Substitutions in a minibinder against a pyridoxamine 5'-phosphate oxidase domain

The target was the pyridoxamine 5'-phosphate oxidase N-terminal domain-containing protein of Sandaracinus amylolyticus.

Target sequence: MLSAELVDVLESGPSMLIATRDAQRMPECTRAVGVVVRGPARVTIFVPRAVGARAVANLAVEPRIALTFSRPHDHRTYQLKGTTTAVRDASDDERAIVESYRASFAVALDVVGIPRRVTMRVSTWPAVAIDLDVTDVFEQTPGPAAGARLS

Starting binder: MSDYEKDVEENIILKMVKLIKKLRKKYSPKKTKKIVKKIAKKKGLEFLFRKVKLMGFFPEDDE

A model of the two together, with the target as the first chain:
Amino acid sequence: MLSAELVDVLESGPSMLIATRDAQRMPECTRAVGVVVRGPARVTIFVPRAVGARAVANLAVEPRIALTFSRPHDHRTYQLKGTTTAVRDASDDERAIVESYRASFAVALDVVGIPRRVTMRVSTWPAVAIDLDVTDVFEQTPGPAAGARLS
Amino acid sequence: MSDYEKDVEENIILKMVKLIKKLRKKYSPKKTKKIVKKIAKKKGLEFLFRKVKLMGFFPEDDE
């Protein structure tokens, strides 16, 4: 389900957003600050606890979640949809993932003219970890294939 | 708001989500989608509207 090309973009320090909904289907959208592949259809998403609190709270009533991520220099974009299986505090061992993401994101944005010092101010910790089963993958790179289901 | 947020596509998406939330206070989900789609067309942002739609922000699309 998670192709090598998708994983390359995911690990390149991409711009990342999650989408959740409450019981009335009111949307919430917030930045993700890390993702790790756990298996062929399984990822963990990291979200800052304070700024992400509304989006994360929705998962108790609607476990469906979307993640969109885009590589800044060429706009290569994917969207994942999945079902949340756990919401927990990110562990001390997982802090390195979140910190590595911020460093990679800072490098990726520097390429397009944003100074690294700006990006390194993004709040990443403490974080919530969202474990999910990936159910759908979509192409979202601008162009004729945008919106196509890949798996 | 950081400087990177001003220039990246995610800021436009976040603005669109804020608009959806605001309109949902006044209008049905279906009417909200129509209004947001019309605004996106007017601004040349149809691509981003389709991305936001795929993210599941319009309840009628769950069918």
């Amino acid at each position: 389900m998670l192709s090598a090309e998708l994983v390359d973009v995911l690990e390149s320090g991409p711009s990342m957003l999650i989408a959740t909904r409450d019981a009335q289907r009111m949307p919430e959208c917030t930045r993700a600050v890390g993702v790790v592949v756990r298996g062929p259809a399984r990822v963990t998403i990291f979200v800052p606890r304070a700024v992400g609190a509304r989006a994360v709270a929705n998962l108790a009533v609607e476990p469906r979640i979307a993640l969109t991520f885009s590589r800044p220099h060429d706009h290569r974009t994917y969207q994942l949809k999945g079902t949340t299986t756990a919401v927990r505090d990110a562990s001390d061992d997982e802090r390195a993932i979140v910190e590595s993401y911020r460093a990679s994101f800072a490098v990726a944005l520097d390429v397009v003219g944003i100074p690294r010092r700006v990006t390194m101010r993004v709040s990443t910790w403490p974080a919530v970890a969202i474990d999910l089963d990936v159910t759908d993958v979509f192409e979202q790179t601008p162009g004729p294939a945008a919106g196509a289901r890949l798996s | 708001m950081s400087d990177y947020e001003k220039d990246v596509e995610e800021n436009i998406i976040l603005k669109m989500v804020k608009l959806i939330k605001k309109l949902r206070k006044k209008y049905s989900p279906k009417k909200t989608k129509k209004i947001v789609k019309k605004i996106a067309k007017k601004k040349g942002l149809e691509f981003l509207f389709r991305k936001v739609k795929l993210m599941g922000f319009f309840p009628e699309d769950d069918e």

All structures and effects on binding described here were computed, and none was measured.

1. F57Y raised predicted affinity. In the binder's C-terminal loop, Phe57 had rested against target Ala19, Pro27 and Cys29. Tyrosine exchanged the Cys29 contact for one with target Arg21 and formed a hydrogen bond to the backbone of target Glu28. Its hydroxyl probably helped by adding a polar anchor to an aromatic ring that already fitted. This variant replaced the starting design as the reference.

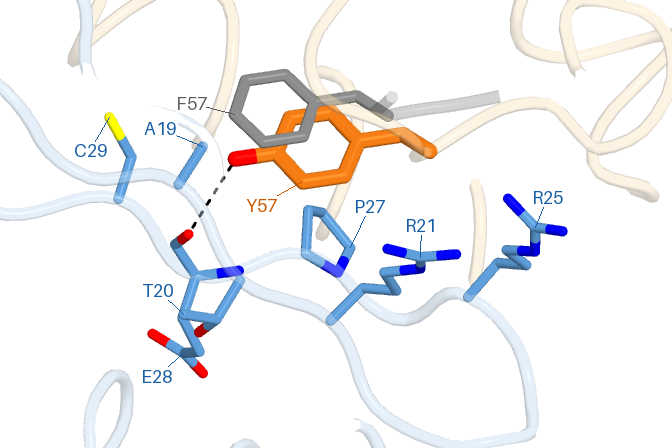
F57Y near target Ala19, Arg21, Pro27, Glu28 and Cys29, with the old side chain gray, the new one orange and target residues blue. Only one of the repeated predictions is pictured each time, with dashes for its possible hydrogen bonds; the text follows the consensus of the predictions, so the two can differ.

2. With L14T, L54V and G56E, predicted affinity fell sharply, and the reference was kept. Thr14, in the binder's first helix, lost leucine's contact with target Leu17. Val54, in the third helix, touched target Gln79 and Lys81 but no longer reached Phe138. Loop residue Glu56 gained salt bridges to target Arg21, Arg64 and Lys81, yet the binder shifted position. The new charge pairs may have been poor compensation for the lost nonpolar packing.

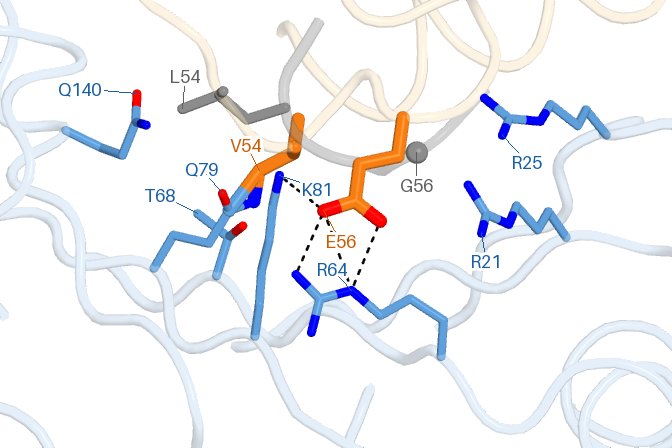
G56E and L54V with target Arg21, Arg64, Gln79 and Lys81.

3. Y4F was predicted to be neutral and was not adopted. Neither ring made a steady target contact from this early position in the binder's first helix, which may explain why the hydroxyl was dispensable.

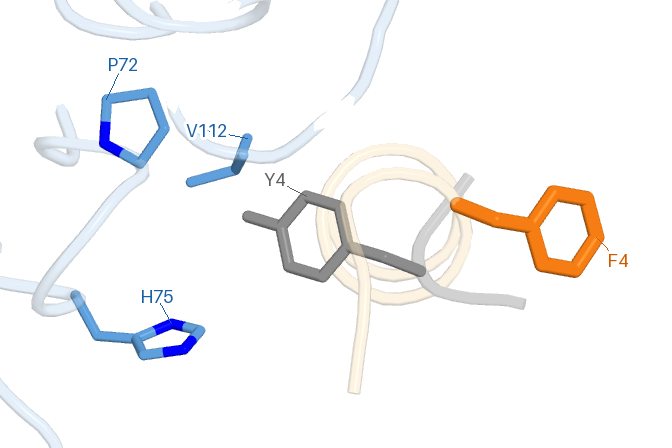
Y4F with target Pro72, His75 and Val112.

4. The pair F58K and P59G was predicted to be severely damaging and was discarded. In the reference loop, Phe58 had grazed target Arg25 and Pro59 had packed against it. The variant could not be placed reliably on the target, so its contacts were unknown. Glycine may have loosened the loop, or lysine may have been repelled by the target's arginines.

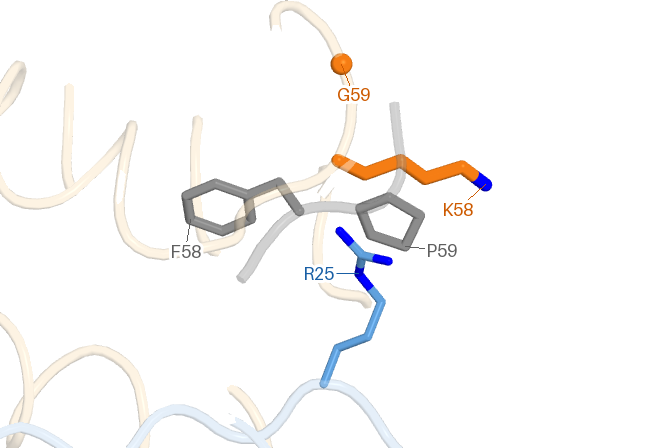
F58K and P59G with target Arg25.

5. The modelled interface deteriorated with E9D, R24A and R50M, leaving the reference unchanged. Binder position 9 remained marginal, while Met50 in the third helix gained packing against target Ala146 and Gly147. Ala24, in the first helix, still touched target Met26 but lacked arginine's hydrogen bond to the backbone of target Gln24. That loss was a plausible cause, although it was not isolated.

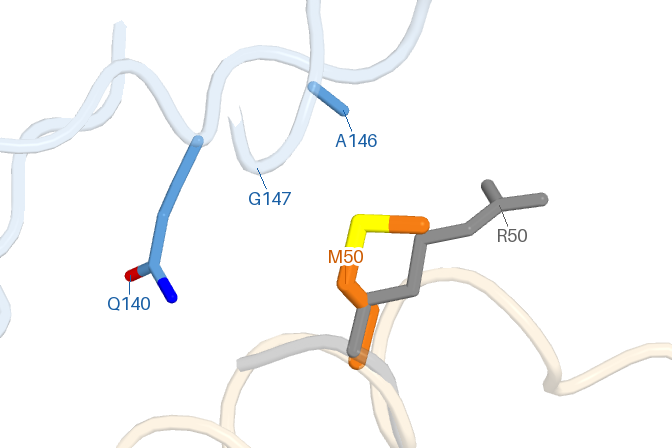
R50M with target Gln140, Ala146 and Gly147.

6. Predicted affinity increased with F47H and L54R, and both entered the reference. Binder position 47, in the third helix, went from brushing target Pro142 to having no steady contact. Arg54 preserved leucine's packing on target Phe138 and its backbone hydrogen bond to Lys81, while adding contact with Gln79 and a hydrogen bond to the Gly147 backbone. A long side chain with a polar tip appeared to suit this partly aromatic, partly polar site, though the two substitutions were not separated.

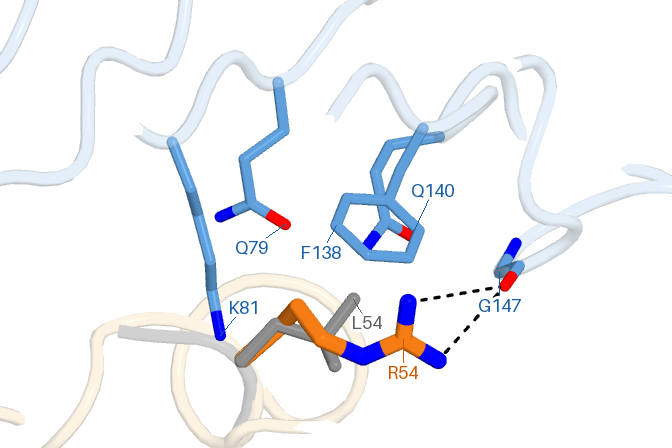
L54R with target Gln79, Lys81, Phe138 and Gly147.

7. K21L with D62N caused a steep fall in predicted affinity, and neither was retained. Lys21, in the binder's first helix, had packed on target Pro27 and formed a salt bridge with Glu28, despite lying near the like charge of target Arg54. Asp62, in the binder's tail, had paired with target Arg25. The variant had no dependable binding geometry, perhaps because neutral side chains could sustain neither salt bridge.

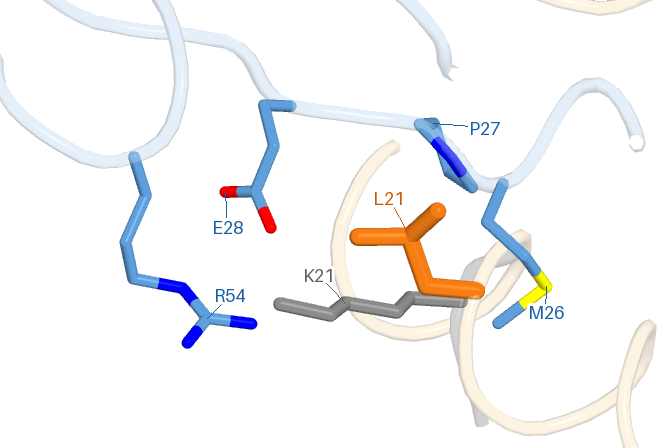
K21L with target Met26, Pro27, Glu28 and Arg54, the variant laid onto the reference pose.

8. M1E, G56W and F58W were together predicted to be deleterious and were set aside. The binder's first residue lost a faint contact with target Arg31. Trp56 spread over target Ala19, Pro27 and Cys29, and Trp58 reached Arg21, Arg64, Ile65 and Lys81. However, the binder moved, and its Lys51 lost contacts with target Thr77 and Gln79. The bulky rings seemed to gain loop packing at the expense of the third helix.

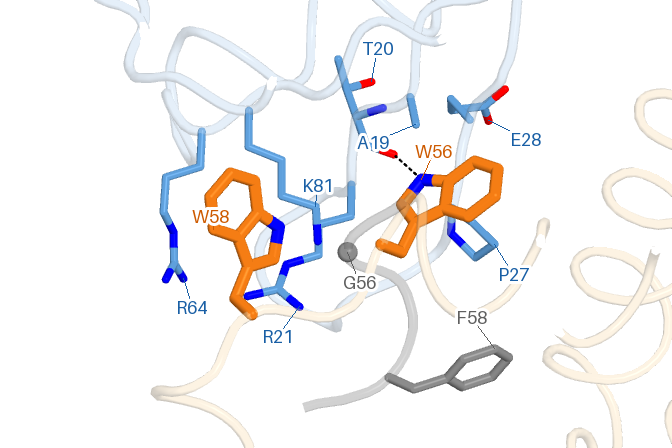
G56W and F58W with target Ala19, Arg21, Pro27, Arg64 and Lys81.

9. E10L alone lowered predicted affinity, so the reference stood. Glu10, in the binder's first helix, had formed a hydrogen bond with target Ser15 and a salt bridge with Arg31, besides touching Leu17. Leucine packed along target Ser15, Met16 and Leu17, and binder Asp7 took over both polar interactions. Given that compensation, the contacts did not clearly explain the decline.

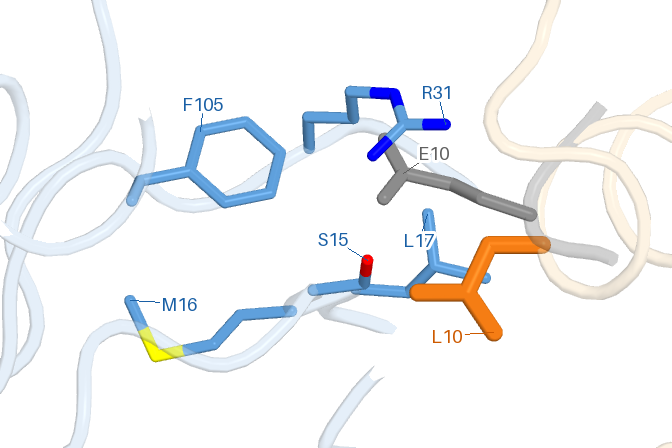
E10L with target Ser15, Met16, Leu17 and Arg31.

10. On introduction of R50H, M55I and P59W, the modelled interface deteriorated greatly, and the variant was dropped. Binder His50 lost contact with target Ala146, Ile55 packed on target Thr68 instead of Ala19, and Trp59 left target Arg25. Binder Gly56 also lost its backbone hydrogen bonds to target Arg21 and Arg25. A branched residue at the helix end, or the removal of proline, may have disturbed the loop's shape.

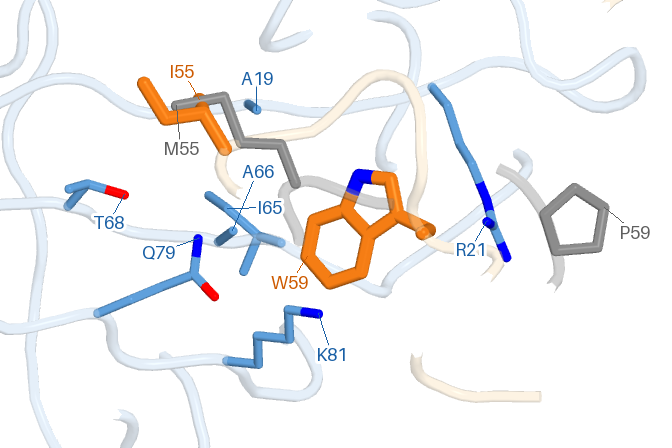
M55I and P59W with target Ala19, Arg21 and Thr68.

11. Predicted affinity decreased with R50I, R54A and E63D, which were not carried forward. Binder Ile50 only skimmed target Ala146, and terminal Asp63 lost a backbone hydrogen bond involving target Arg149. Binder Ala54 kept its backbone bond to target Lys81 but was too short to reach Gln79, Phe138 or Gly147. As with valine earlier, the lost Phe138 contact may have contributed.

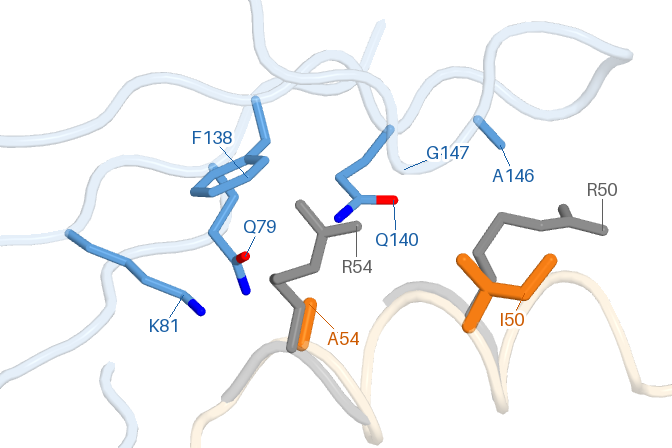
R54A and R50I with target Gln79, Lys81, Phe138, Ala146 and Gly147.

12. The combination of E10L, K51I and R54H was predicted to be advantageous and became the reference. Binder Leu10 again replaced glutamate's polar bonds with packing on target Ser15, Met16 and Leu17, now also reaching Ser70. In the third helix, Ile51 exchanged lysine's contacts with target Thr77 for packing on Thr68, keeping those with Gln79 and Gln140. His54 retained target Gln79 and Phe138 without the hydrogen bonds to Lys81 and Gly147. Because E10L alone had been unfavorable in the models, the gain presumably came from one or both helix-three substitutions, or from their interplay with Leu10.

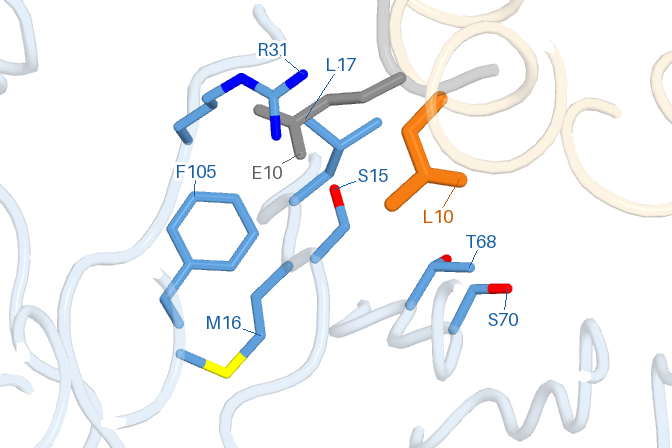
E10L with target Ser15, Met16, Leu17, Arg31 and Ser70.

13. E5L, K6L and E63D were predicted to be tolerated, without a gain that would displace the reference. In the binder's first helix, Lys6 had packed on target Pro72, His73 and His75 and bonded to the His73 backbone. Leu6 lay against target Leu17 and Arg31 instead, so one set of contacts may have offset the other. Binder Leu5 and Asp63 made only glancing contacts.

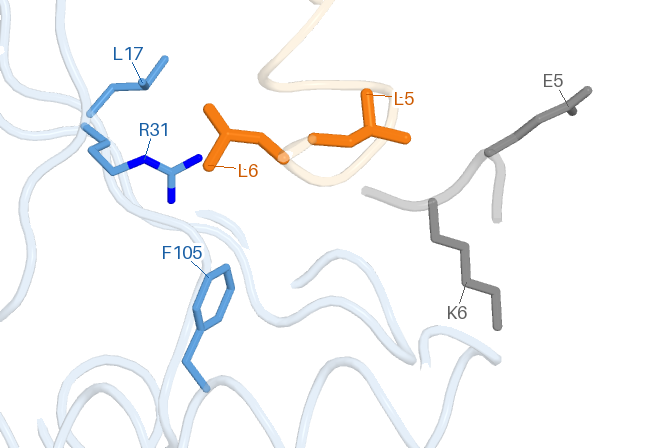
K6L and E5L with target Leu17, Arg31 and Phe105, the reference binder laid onto the new pose.

14. With Y4W, R24Y and E63D, predicted affinity fell, and the reference remained. Binder Tyr4 had by now packed on target Ile114, which tryptophan only brushed, and Asp63 had no steady partner. Binder Tyr24 covered target Arg25, Met26 and Pro27 but, like alanine earlier, lacked the hydrogen bond to the Gln24 backbone. Both results suggested a preference for arginine, although neither isolated it.

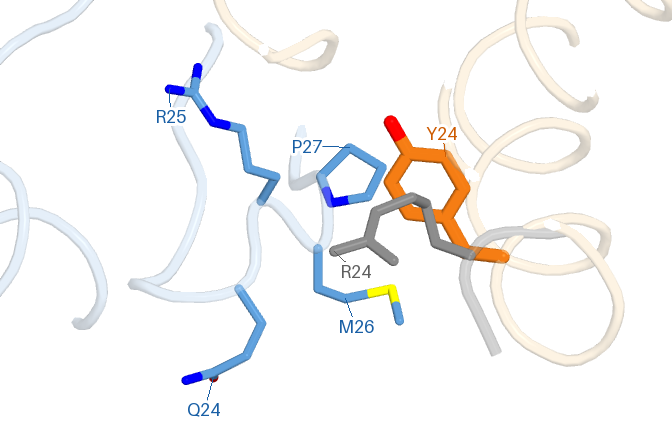
R24Y with target Gln24, Arg25, Met26 and Pro27.

15. E63D by itself left predicted affinity essentially unchanged and was not kept. The binder's last residue traded a slight contact with target Arg149 for a salt bridge with Arg64, but also approached target Asp136. Attraction and repulsion may have cancelled, or the terminus may have been too mobile to matter.

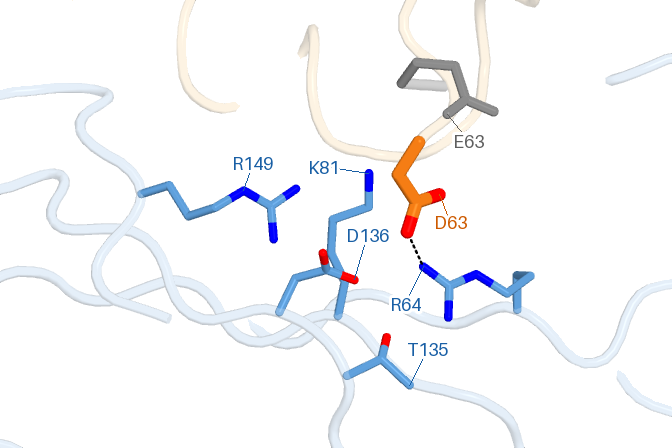
E63D with target Arg64, Asp136 and Arg149.

16. E5L alone was predicted to be neutral, and the reference was retained. Binder Glu5 had no steady partner, whereas leucine packed on target Leu109, and neighboring binder Tyr4 gained contact with target Val118. This peripheral nonpolar packing apparently added little.

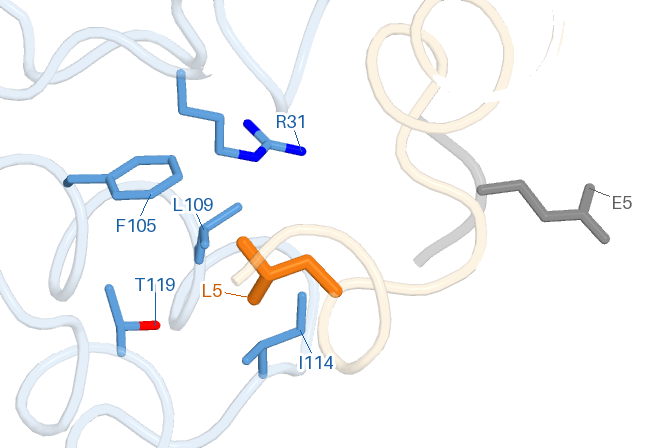
E5L with target Phe105, Leu109 and Ile114, the reference binder laid onto the new pose.

The best design was variant 12, which differed from the start by E10L, F47H, K51I, L54H and F57Y. Its interface was modelled with confidence, and its predicted binding was far better than that of the starting design.

Final binder: MSDYEKDVELNIILKMVKLIKKLRKKYSPKKTKKIVKKIAKKKGLEHLFRIVKHMGYFPEDDE

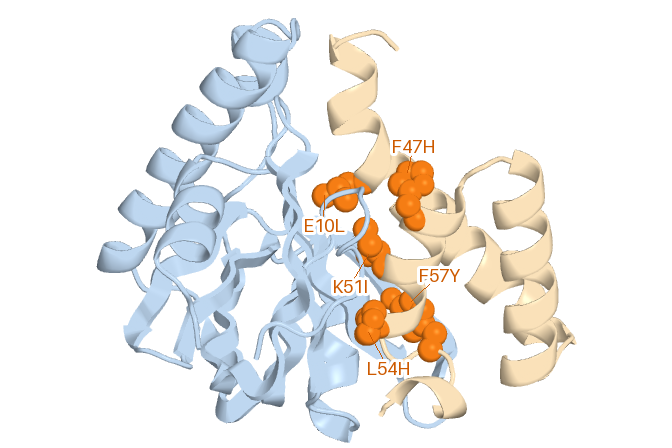
The final complex, with the target pale blue, the binder pale orange and side chains that differ from the start shown as orange spheres.

The predictions favored a first helix with nonpolar Ile13, Leu14, Val17 and Ile20 along target Leu17, Pro27 and Cys29, followed by Lys21 paired with target Glu28 and Arg24 bonded to the target Gln24 backbone. Leucine at binder position 10 was favored only alongside Ile51 and His54. In the third helix, the models favored a side chain at position 54 large enough to reach target Phe138, such as histidine or arginine, with Ile51 on target Thr68 and Met55 on target Ala19. In the loop, the clearest isolated gain came from Tyr57, which combined aromatic packing with a hydrogen bond to the target backbone. The preferred loop also kept Gly56, Pro59 and Asp62 at the basic patch formed by target Arg21 and Arg25.

The models disfavored variants that shortened binder position 54, added a side chain at 56, replaced Pro59 or Arg24, or neutralized Lys21 and Asp62 together, although all of this evidence came from combined substitutions. Extra contacts at binder positions 5 and 63 brought no predicted benefit.